The target is the FlgD Ig-like domain-containing protein from unclassified Acidobacteriota.

Target sequence: MSRIARGGVGRAGAACLLAALVTCGCGPSEVLRVSTLQLGRSLNPDNSVGTHTTRFKPDDTVYLSILSDEPGYGTIAVQWRLNGQVVSEATRDVSYTRDAATEFHLQNSGGFPAGTYRVDVRINGQPAGSREFRVES

Starting nanobody binder, numbered sequentially along its chain: QVQLQESGGGLVQPGGSLRLSCAASGSISSKDLVGWYRQAPGKQREPVAISLNEGFINYAEPVKGRFTISRDNAQNKVYLQMNSLKPEDTAVYYCWLYRVSSDSDSWGQGTQVTVSS

Structure prediction before any mutation:
């Protein structure tokens, strides 16, 4: 939305009205929107998931890739849960000028216990999706 | 069922230190996860420090570099060393054990930590 600001006031005769509306920019700055959540055992060079799966071995690294197909910014918060309890969490501030993939991972050299896991994603404190996965020996 | 009992809470001035202890009624395997959670008034319970099996430890960001979790599996104890305490650390602190062999968890009853001048 554009505004034309007006300036100048004329006298008898003619007033030249110079109006410069404050241009509302091309819209507000965009908060990051999640297009897809991917889980897998590997990442491609662009941080999208390479080997997609929701089933892992205890010594796997579990990769989460958060895909955005438009520019955006915000704080991404990720919580990893085992049987409803948060066992790991991380945040990352991002500002993307194009489509992007943001990776997070769950890793333990001694292995994670077998069980049902869920990863929850928030953007600026607002829920932005979740994925369930299993760790099986 | 494993029972957990916390101790070591109390009132401390900002910049002070406390060491929390958690005694378990049964053995703690090196495969088990142990940790500390906290709950401040009006907030949800949140993880503080989780000791994953075999050496990896996850700390909540606000406590990194100030808090240290450790465990003594031979004595069935878990500790939280809290240094450089801040008023924001005021909460009830809970010990947590996830027992891999039974796919179950246990919680302590909590110990109050208050950081105030």
């Amino acid at each position: 939305m554009s505004r034309i600001a007006r300036g100048g006031v004329g006298r008898a005769g003619a007033a030249c009205l110079l109006a410069a509306l404050v241009t509302c920019g091309c819209g507000p700055s965009e908060v990051l929107r999640v297009s897809t959540l991917q889980l897998g055992r590997s990442l491609n060079p662009d941080n999208s998931v390479g080997t997609h799966t929701t089933r892992f071995k205890p010594d796997d690294t579990v990769y989460l890739s958060i895909l955005s197909d438009e520019p955006g910014y915000g704080t991404i918060a990720v919580q990893w849960r085992l049987n409803g309890q948060v066992v790991s969490e991380a945040t990352r501030d991002v500002s993307y000028t194009r489509d992007a993939a943001t990776e997070f991972h769950l890793q333990n050299s001694g292995g994670f216990p077998a069980g049902t896991y869920r990863v929850d994603v928030r953007i600026n404190g607002q829920p932005a999706g979740s994925r369930e996965f299993r760790v099986e020996s | 069922q494993v029972q957990l009992q916390e101790s070591g809470g109390g009132l401390v001035q900002p910049g002070g230190s406390l060491r929390l202890s958690c005694a378990a009624s049964g053995s703690i395997s090196s495969k088990d996860l142990v940790g500390w959670y906290r709950q401040a008034p009006g907030k949800q319970r949140e993880p503080v420090a989780i000791s994953l099996n075999e050496g990896f430890i996850n700390y909540a960001e606000p406590v990194k570099g100030r808090f240290t979790i450790s465990r003594d599996n031979a004595q069935n104890k878990v500790y939280l060393q809290m240094n450089s305490l801040k008023p924001e650390d005021t909460a009830v602190y809970y010990c947590w054990l996830y027992r891999v062999s039974s796919d179950s968890d246990s919680w302590g009853q909590g110990t109050q930590v208050t950081v105030s001048s």

All structures and binding changes described here are computed predictions, not laboratory measurements.

## Step 1: CDR2 and CDR3

Q: What happens when the binder changes Leu52 to Ile, Phe56 to Met, Tyr98 to Phe and Asp105 to Val?

A: The set is predicted to be harmful. Neither this variant nor the starting design, which remains the reference, has a reliable pose, so contacts cannot explain why.

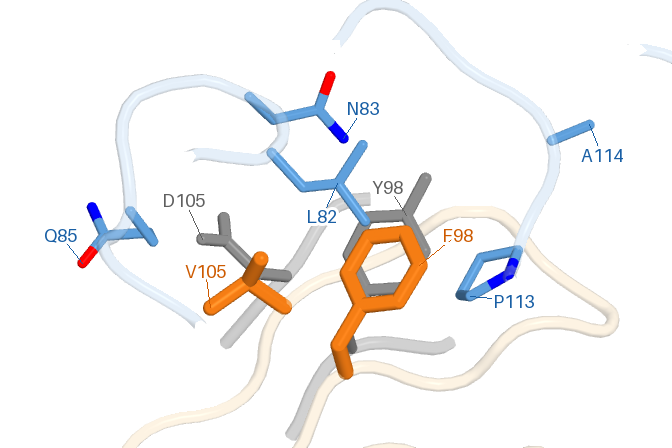
Tyr98 to Phe and Asp105 to Val, with old side chains gray, new ones orange, and target residues, including Asn83 and Gln85, blue. The close-ups each come from a single predicted structure, whose polar contacts are dashed; the description keeps to bonds found in a majority of the models.

## Step 2: All three loops

Q: How do Leu33 to Arg, Leu52 to Ala, Phe56 to Met and Tyr98 to Leu fare?

A: These mutations are predicted to be harmful and are dropped. They add a charge and remove two aromatic rings, and the binder's placement stays uncertain.

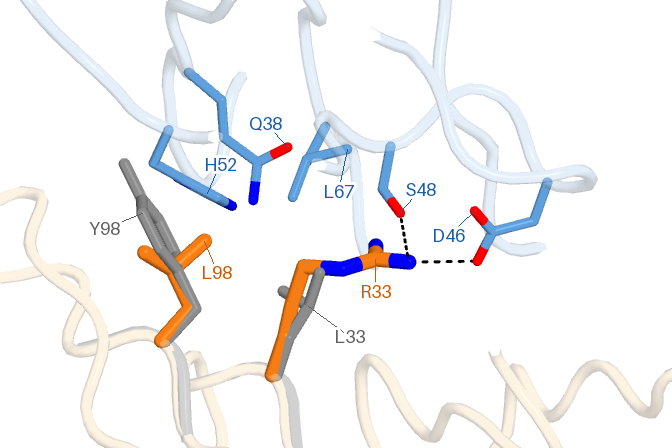
Tyr98 to Leu and Leu33 to Arg with target Asp46 and His52, the old binder overlaid on the new pose.

## Step 3: Charge in CDR3

Q: What about Tyr98 to Arg with Asp103 to Thr?

A: The pair is predicted to be harmful. CDR3 becomes more positive without yielding a trustworthy pose, and the reference stands.

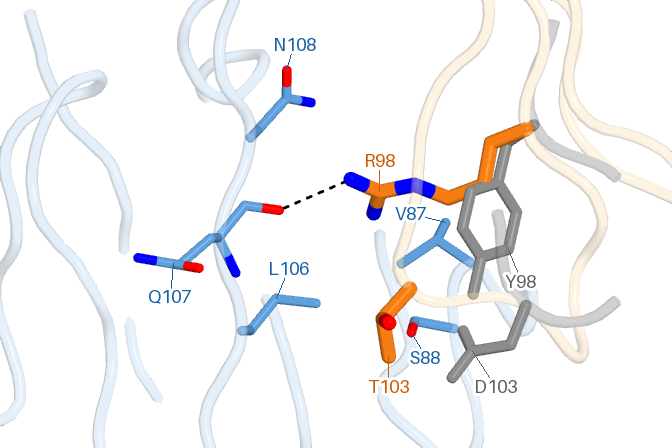
Tyr98 to Arg and Asp103 to Thr with target Val87 and Asn108, the old binder overlaid on the new pose.

## Step 4: CDR1 and CDR3

Q: What follows from Leu33 to Arg, Trp96 to Tyr, Val100 to Met and Asp105 to Leu?

A: A harmful effect is predicted, so none is kept. CDR3 trades an acid for a hydrophobic side chain, but no dependable interface emerges to interpret.

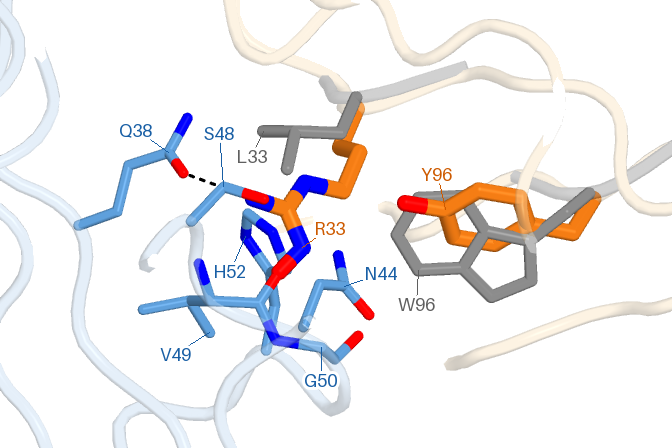
Leu33 to Arg and Trp96 to Tyr with target Gln38 and His52, the old binder overlaid on the new pose.

## Step 5: Smaller side chains

Q: How does the binder respond to Asn53 to Ser and Tyr98 to Val?

A: Shrinking both is predicted to be harmful. The pose remains unresolved, and the reference is unchanged.

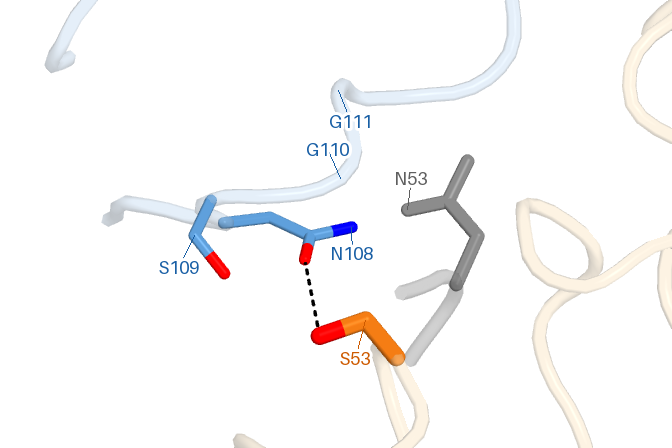
Asn53 to Ser with target Asn108 through Gly111.

## Step 6: Polarity in CDR2

Q: What do Ile50 to Thr and Leu52 to Arg do?

A: They are predicted to be harmful and are discarded. Two hydrophobic side chains become polar, again without a reliable placement.

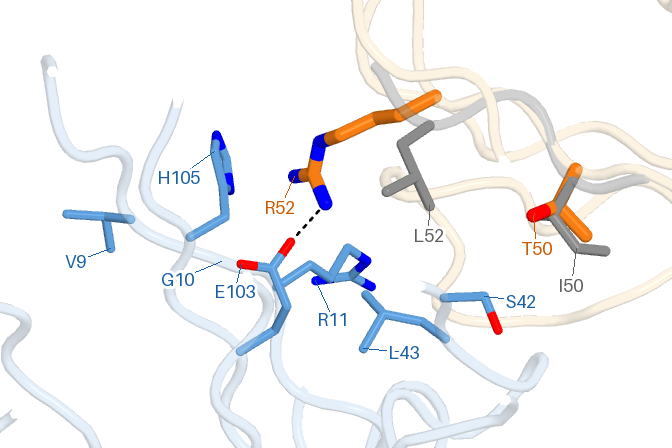
Leu52 to Arg and Ile50 to Thr with target Arg11 and Glu103, the old binder overlaid on the new pose.

## Step 7: A ring and an acid

Q: What is the effect of Phe56 to His with Asp103 to Glu?

A: The pair is predicted to be strongly helpful and gives the new reference, now with a well-defined pose. Binder His56 rests against target Asn108 and hydrogen bonds to target Ser109. Binder Glu103 forms a salt bridge with target Arg134, touches target Ala114 and makes a backbone hydrogen bond to target Asn83.

Histidine offers polar atoms that phenylalanine lacks, and glutamate reaches farther than aspartate. Either could matter, but their effects are not separated.

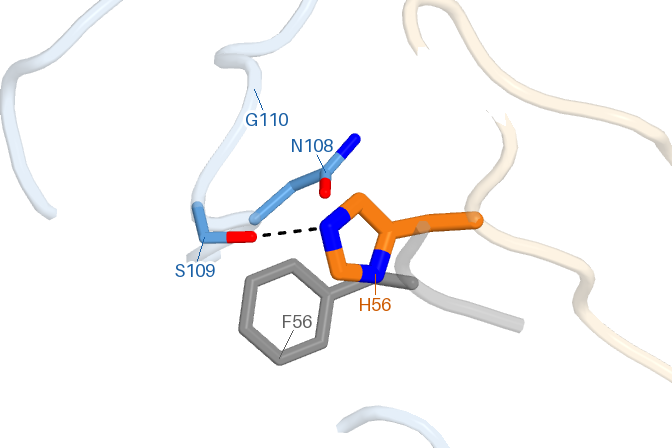
Phe56 to His with target Asn108, Ser109 and Gly110.

## Step 8: Two pairs of positions

Q: How do His56 to Ile, Asn58 to Leu, Glu103 to Asp and Ser104 to Gly compare?

A: They are predicted to be very harmful and are not kept. The pose becomes uncertain. In the reference, binder Asn58 touches target Met1 and Arg3 and hydrogen bonds to the backbone of target Val87. Hydrocarbon side chains at 56 and 58 cannot hydrogen bond, and the shorter Asp103 may reach target Arg134 poorly.

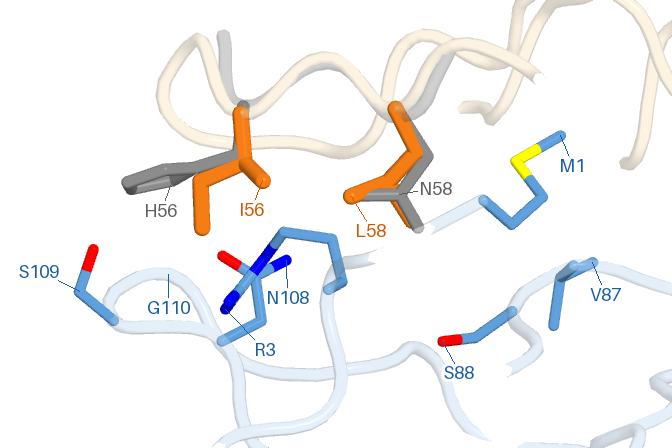
Asn58 to Leu and His56 to Ile overlaid on the reference pose, with target Val87 and Ser109.

## Step 9: Aromatics and acids

Q: What comes of Tyr59 to Leu, Trp96 to Gln, Glu103 to His and Asp105 to Ser?

A: The prediction is strongly harmful, with no clear pose, so the reference stays. Binder Trp96 lies against target Gln85 and Val87 in the reference. Losing that broad ring along with the Glu103 salt bridge plausibly contributes.

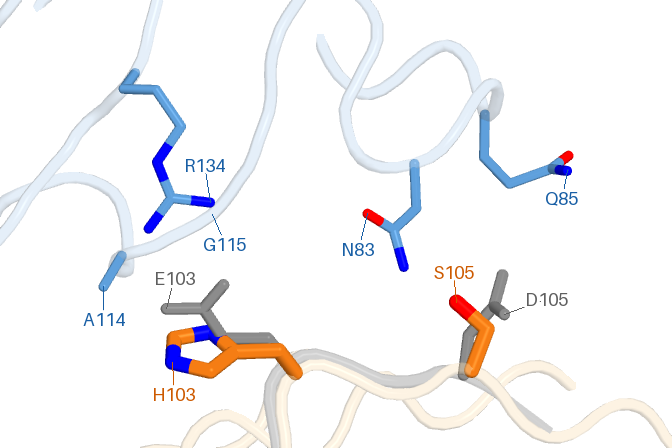
Glu103 to His and Asp105 to Ser overlaid on the reference pose, with target Asn83 and Arg134.

## Step 10: Related side chains

Q: What happens with Leu33 to Phe, Leu52 to Ile, Asn58 to Gln and Tyr98 to Phe?

A: Together they are predicted to be very harmful, and the variant, which cannot be placed reliably, is dropped. In the reference, binder Tyr98 contacts target Leu82, Asn83 and Pro113 and hydrogen bonds to the backbone of target Ala114. Phenylalanine lacks the hydroxyl for such a bond. Reshaping binder Leu33 and Leu52 may also disturb their respective fits against target Pro113 and Phe112.

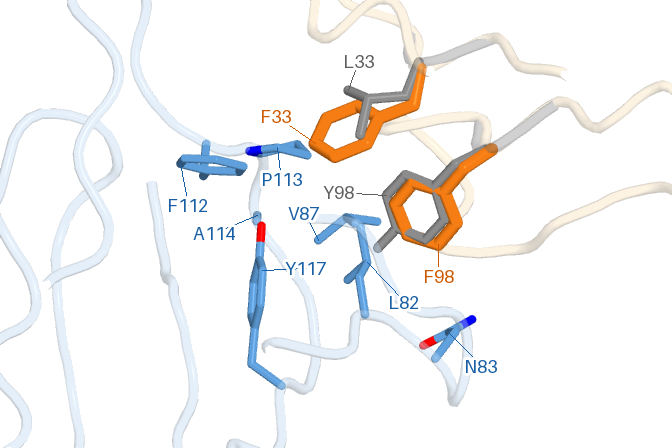
Tyr98 to Phe and Leu33 to Phe overlaid on the reference pose, with target Pro113 and Ala114.

## Step 11: Positions 58 and 104

Q: How do Asn58 to Met and Ser104 to Thr fare?

A: They are predicted to be harmless, with essentially no change, so the reference is retained. Binder Met58 exchanges asparagine's contacts for packing against target Ser88 and Phe112, while position 104 still only grazes target Asn83. Binder Asp105 gains a hydrogen bond to that asparagine as binder Glu103 loses one. Such trades may roughly cancel.

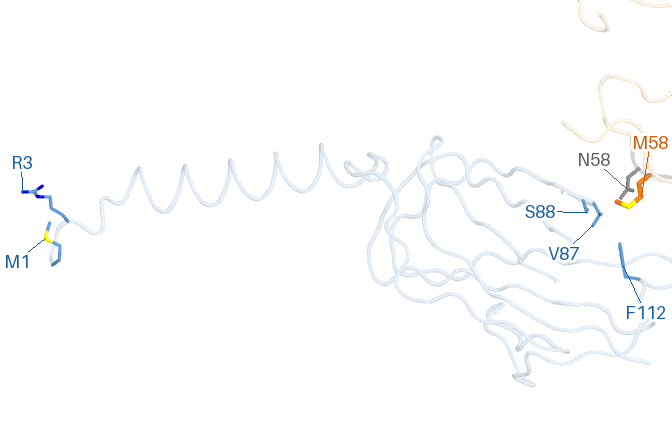
Asn58 to Met with target Val87, Ser88 and Phe112.

## Step 12: Proline and charges

Q: What results from Leu52 to Pro, Asn58 to Arg, Tyr98 to Lys and Glu103 to Leu?

A: This combination is predicted to be severely harmful and is discarded. No reliable pose remains. The binder gives up its Tyr98 ring and its acid facing target Arg134, and its new Arg58 may be repelled by target Arg3.

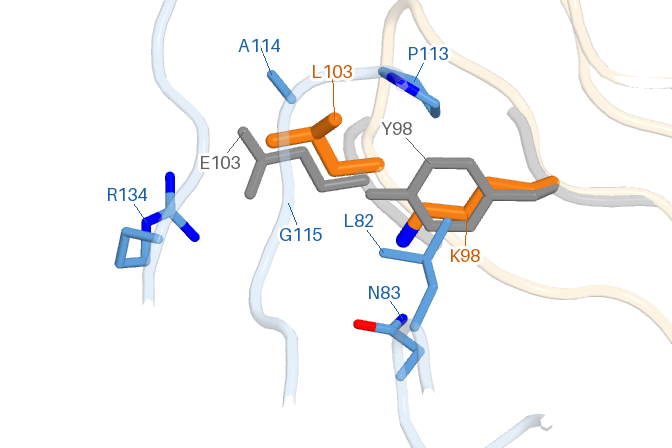
Tyr98 to Lys and Glu103 to Leu overlaid on the reference pose, with target Ala114 and Arg134.

## Step 13: CDR1 and CDR2

Q: What about Leu33 to Val, His56 to Ser, Ile57 to Thr and Asn58 to Met?

A: The set is predicted to be helpful, and all four enter the reference. Binder Val33 keeps the contact with target Pro113, Ser56 hydrogen bonds to target Asn108 where histidine bonded to target Ser109, and Met58 lies against target Ser88. Position 57 has no consistent contact before or after.

Some contacts disappear, including that of binder Tyr98 with target Pro113. Smaller side chains at 33 and 56 may fit more easily, but the contacts do not clearly explain the gain.

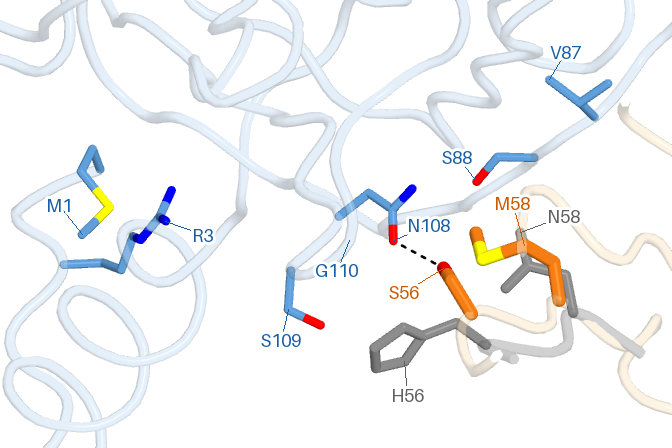
Asn58 to Met and His56 to Ser with target Ser88, Asn108 and Ser109.

## Step 14: Positions 53 and 98

Q: What do Asn53 to Ala and Tyr98 to His do?

A: A strongly harmful effect is predicted, the pose turns uncertain, and the reference holds. Both original residues hydrogen bond to the target's backbone, Asn53 at Gly110 and Gly111, and Tyr98 at Ala114. Glycines leave backbone accessible to an amide side chain. Alanine cannot replace those bonds, and histidine may fall short of tyrosine's reach.

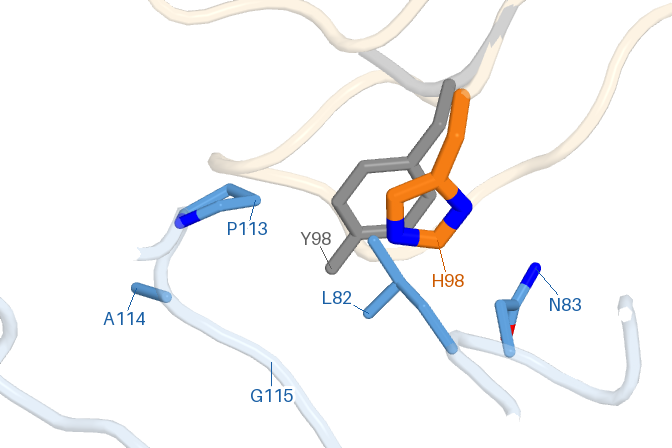
Tyr98 to His overlaid on the reference pose, with target Leu82, Asn83 and Ala114.

## Step 15: Rings in CDR3

Q: What if Tyr98 to His comes with Glu103 to Tyr?

A: This pair is also predicted to be very harmful and is dropped. The binder has no dependable placement, perhaps because it loses the salt bridge to target Arg134 while altering the ring beside target Leu82.

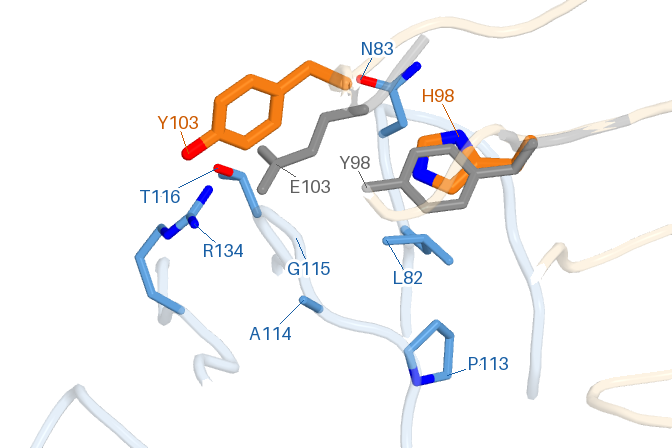
Glu103 to Tyr and Tyr98 to His overlaid on the reference pose, with target Leu82 and Arg134.

## Step 16: Size across the loops

Q: How do Lys31 to Ile, Val33 to Leu, Ser56 to Tyr and Glu103 to Gly compare?

A: They are predicted to be severely harmful, leaving the pose unresolved and the reference in place. Glycine cannot form a salt bridge with target Arg134, and tyrosine may crowd target Asn108. Binder Leu33 is a less likely cause, since it fits in an earlier reference.

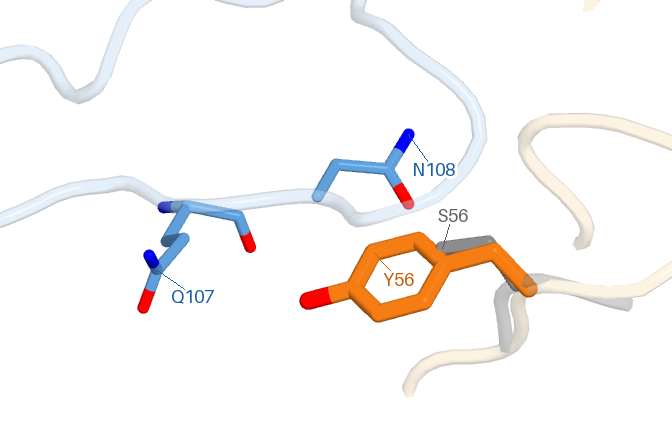
Ser56 to Tyr overlaid on the reference pose, with target Gln107 and Asn108.

## Step 17: Positions 31 and 50

Q: What is the effect of Lys31 to Phe with Ile50 to Leu?

A: The pair is predicted to be harmful and is not kept. Binder Phe31 loses lysine's faint contact with target Pro113, while Leu50 still meets target Val87. Elsewhere, binder Trp96 loses contact with that valine, binder Asn53 loses its bond to target Gly111, and binder Glu46 approaches the like-charged target Glu89. The cost may come from a shift across the interface.

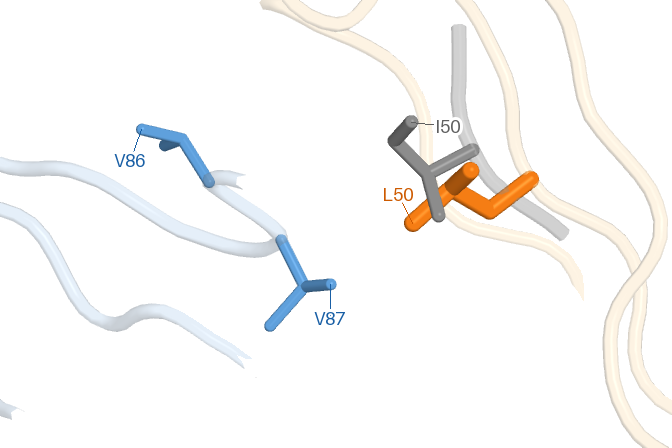
Ile50 to Leu with target Val86 and Val87.

## What the predictions favor

The best design comes from step 13 and is predicted to bind far better than the start. Overall, it carries Leu33 to Val, Phe56 to Ser, Ile57 to Thr, Asn58 to Met and Asp103 to Glu.

Final sequence: QVQLQESGGGLVQPGGSLRLSCAASGSISSKDVVGWYRQAPGKQREPVAISLNEGSTMYAEPVKGRFTISRDNAQNKVYLQMNSLKPEDTAVYYCWLYRVSSESDSWGQGTQVTVSS

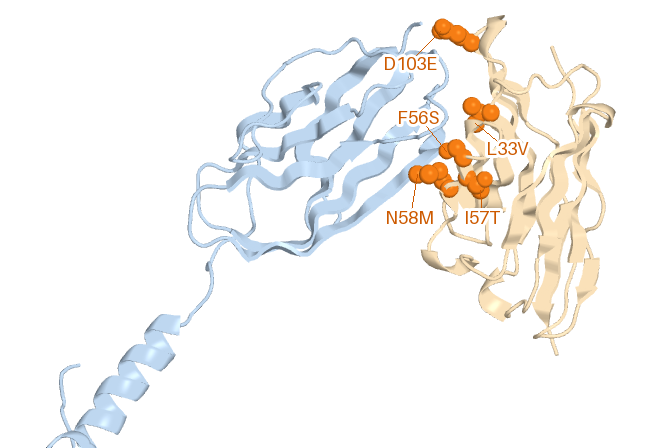
The final complex, with the target pale blue, the binder pale orange and side chains that differ from the start as orange spheres.

The predictions favor aromatic and hydrophobic side chains along the target strand from Gln85 to Ser88, supplied by binder Tyr37, Pro47, Ile50, Met58, Trp96 and Trp107. Aliphatic binder Val33 and Leu52 cover target Pro113 and Phe112.

Around this patch, they favor polar groups with the reach to meet their partners: binder Glu103 for target Arg134, Tyr98 and Asn53 for the target's loop backbone, Asp105 for target Asn83, and Ser or His at 56 near target Asn108.

They argue most consistently against replacing binder Tyr98 or Glu103, and also against hydrophobic or larger aromatic residues at 56. Every step combines mutations, so these preferences for individual positions remain inferences.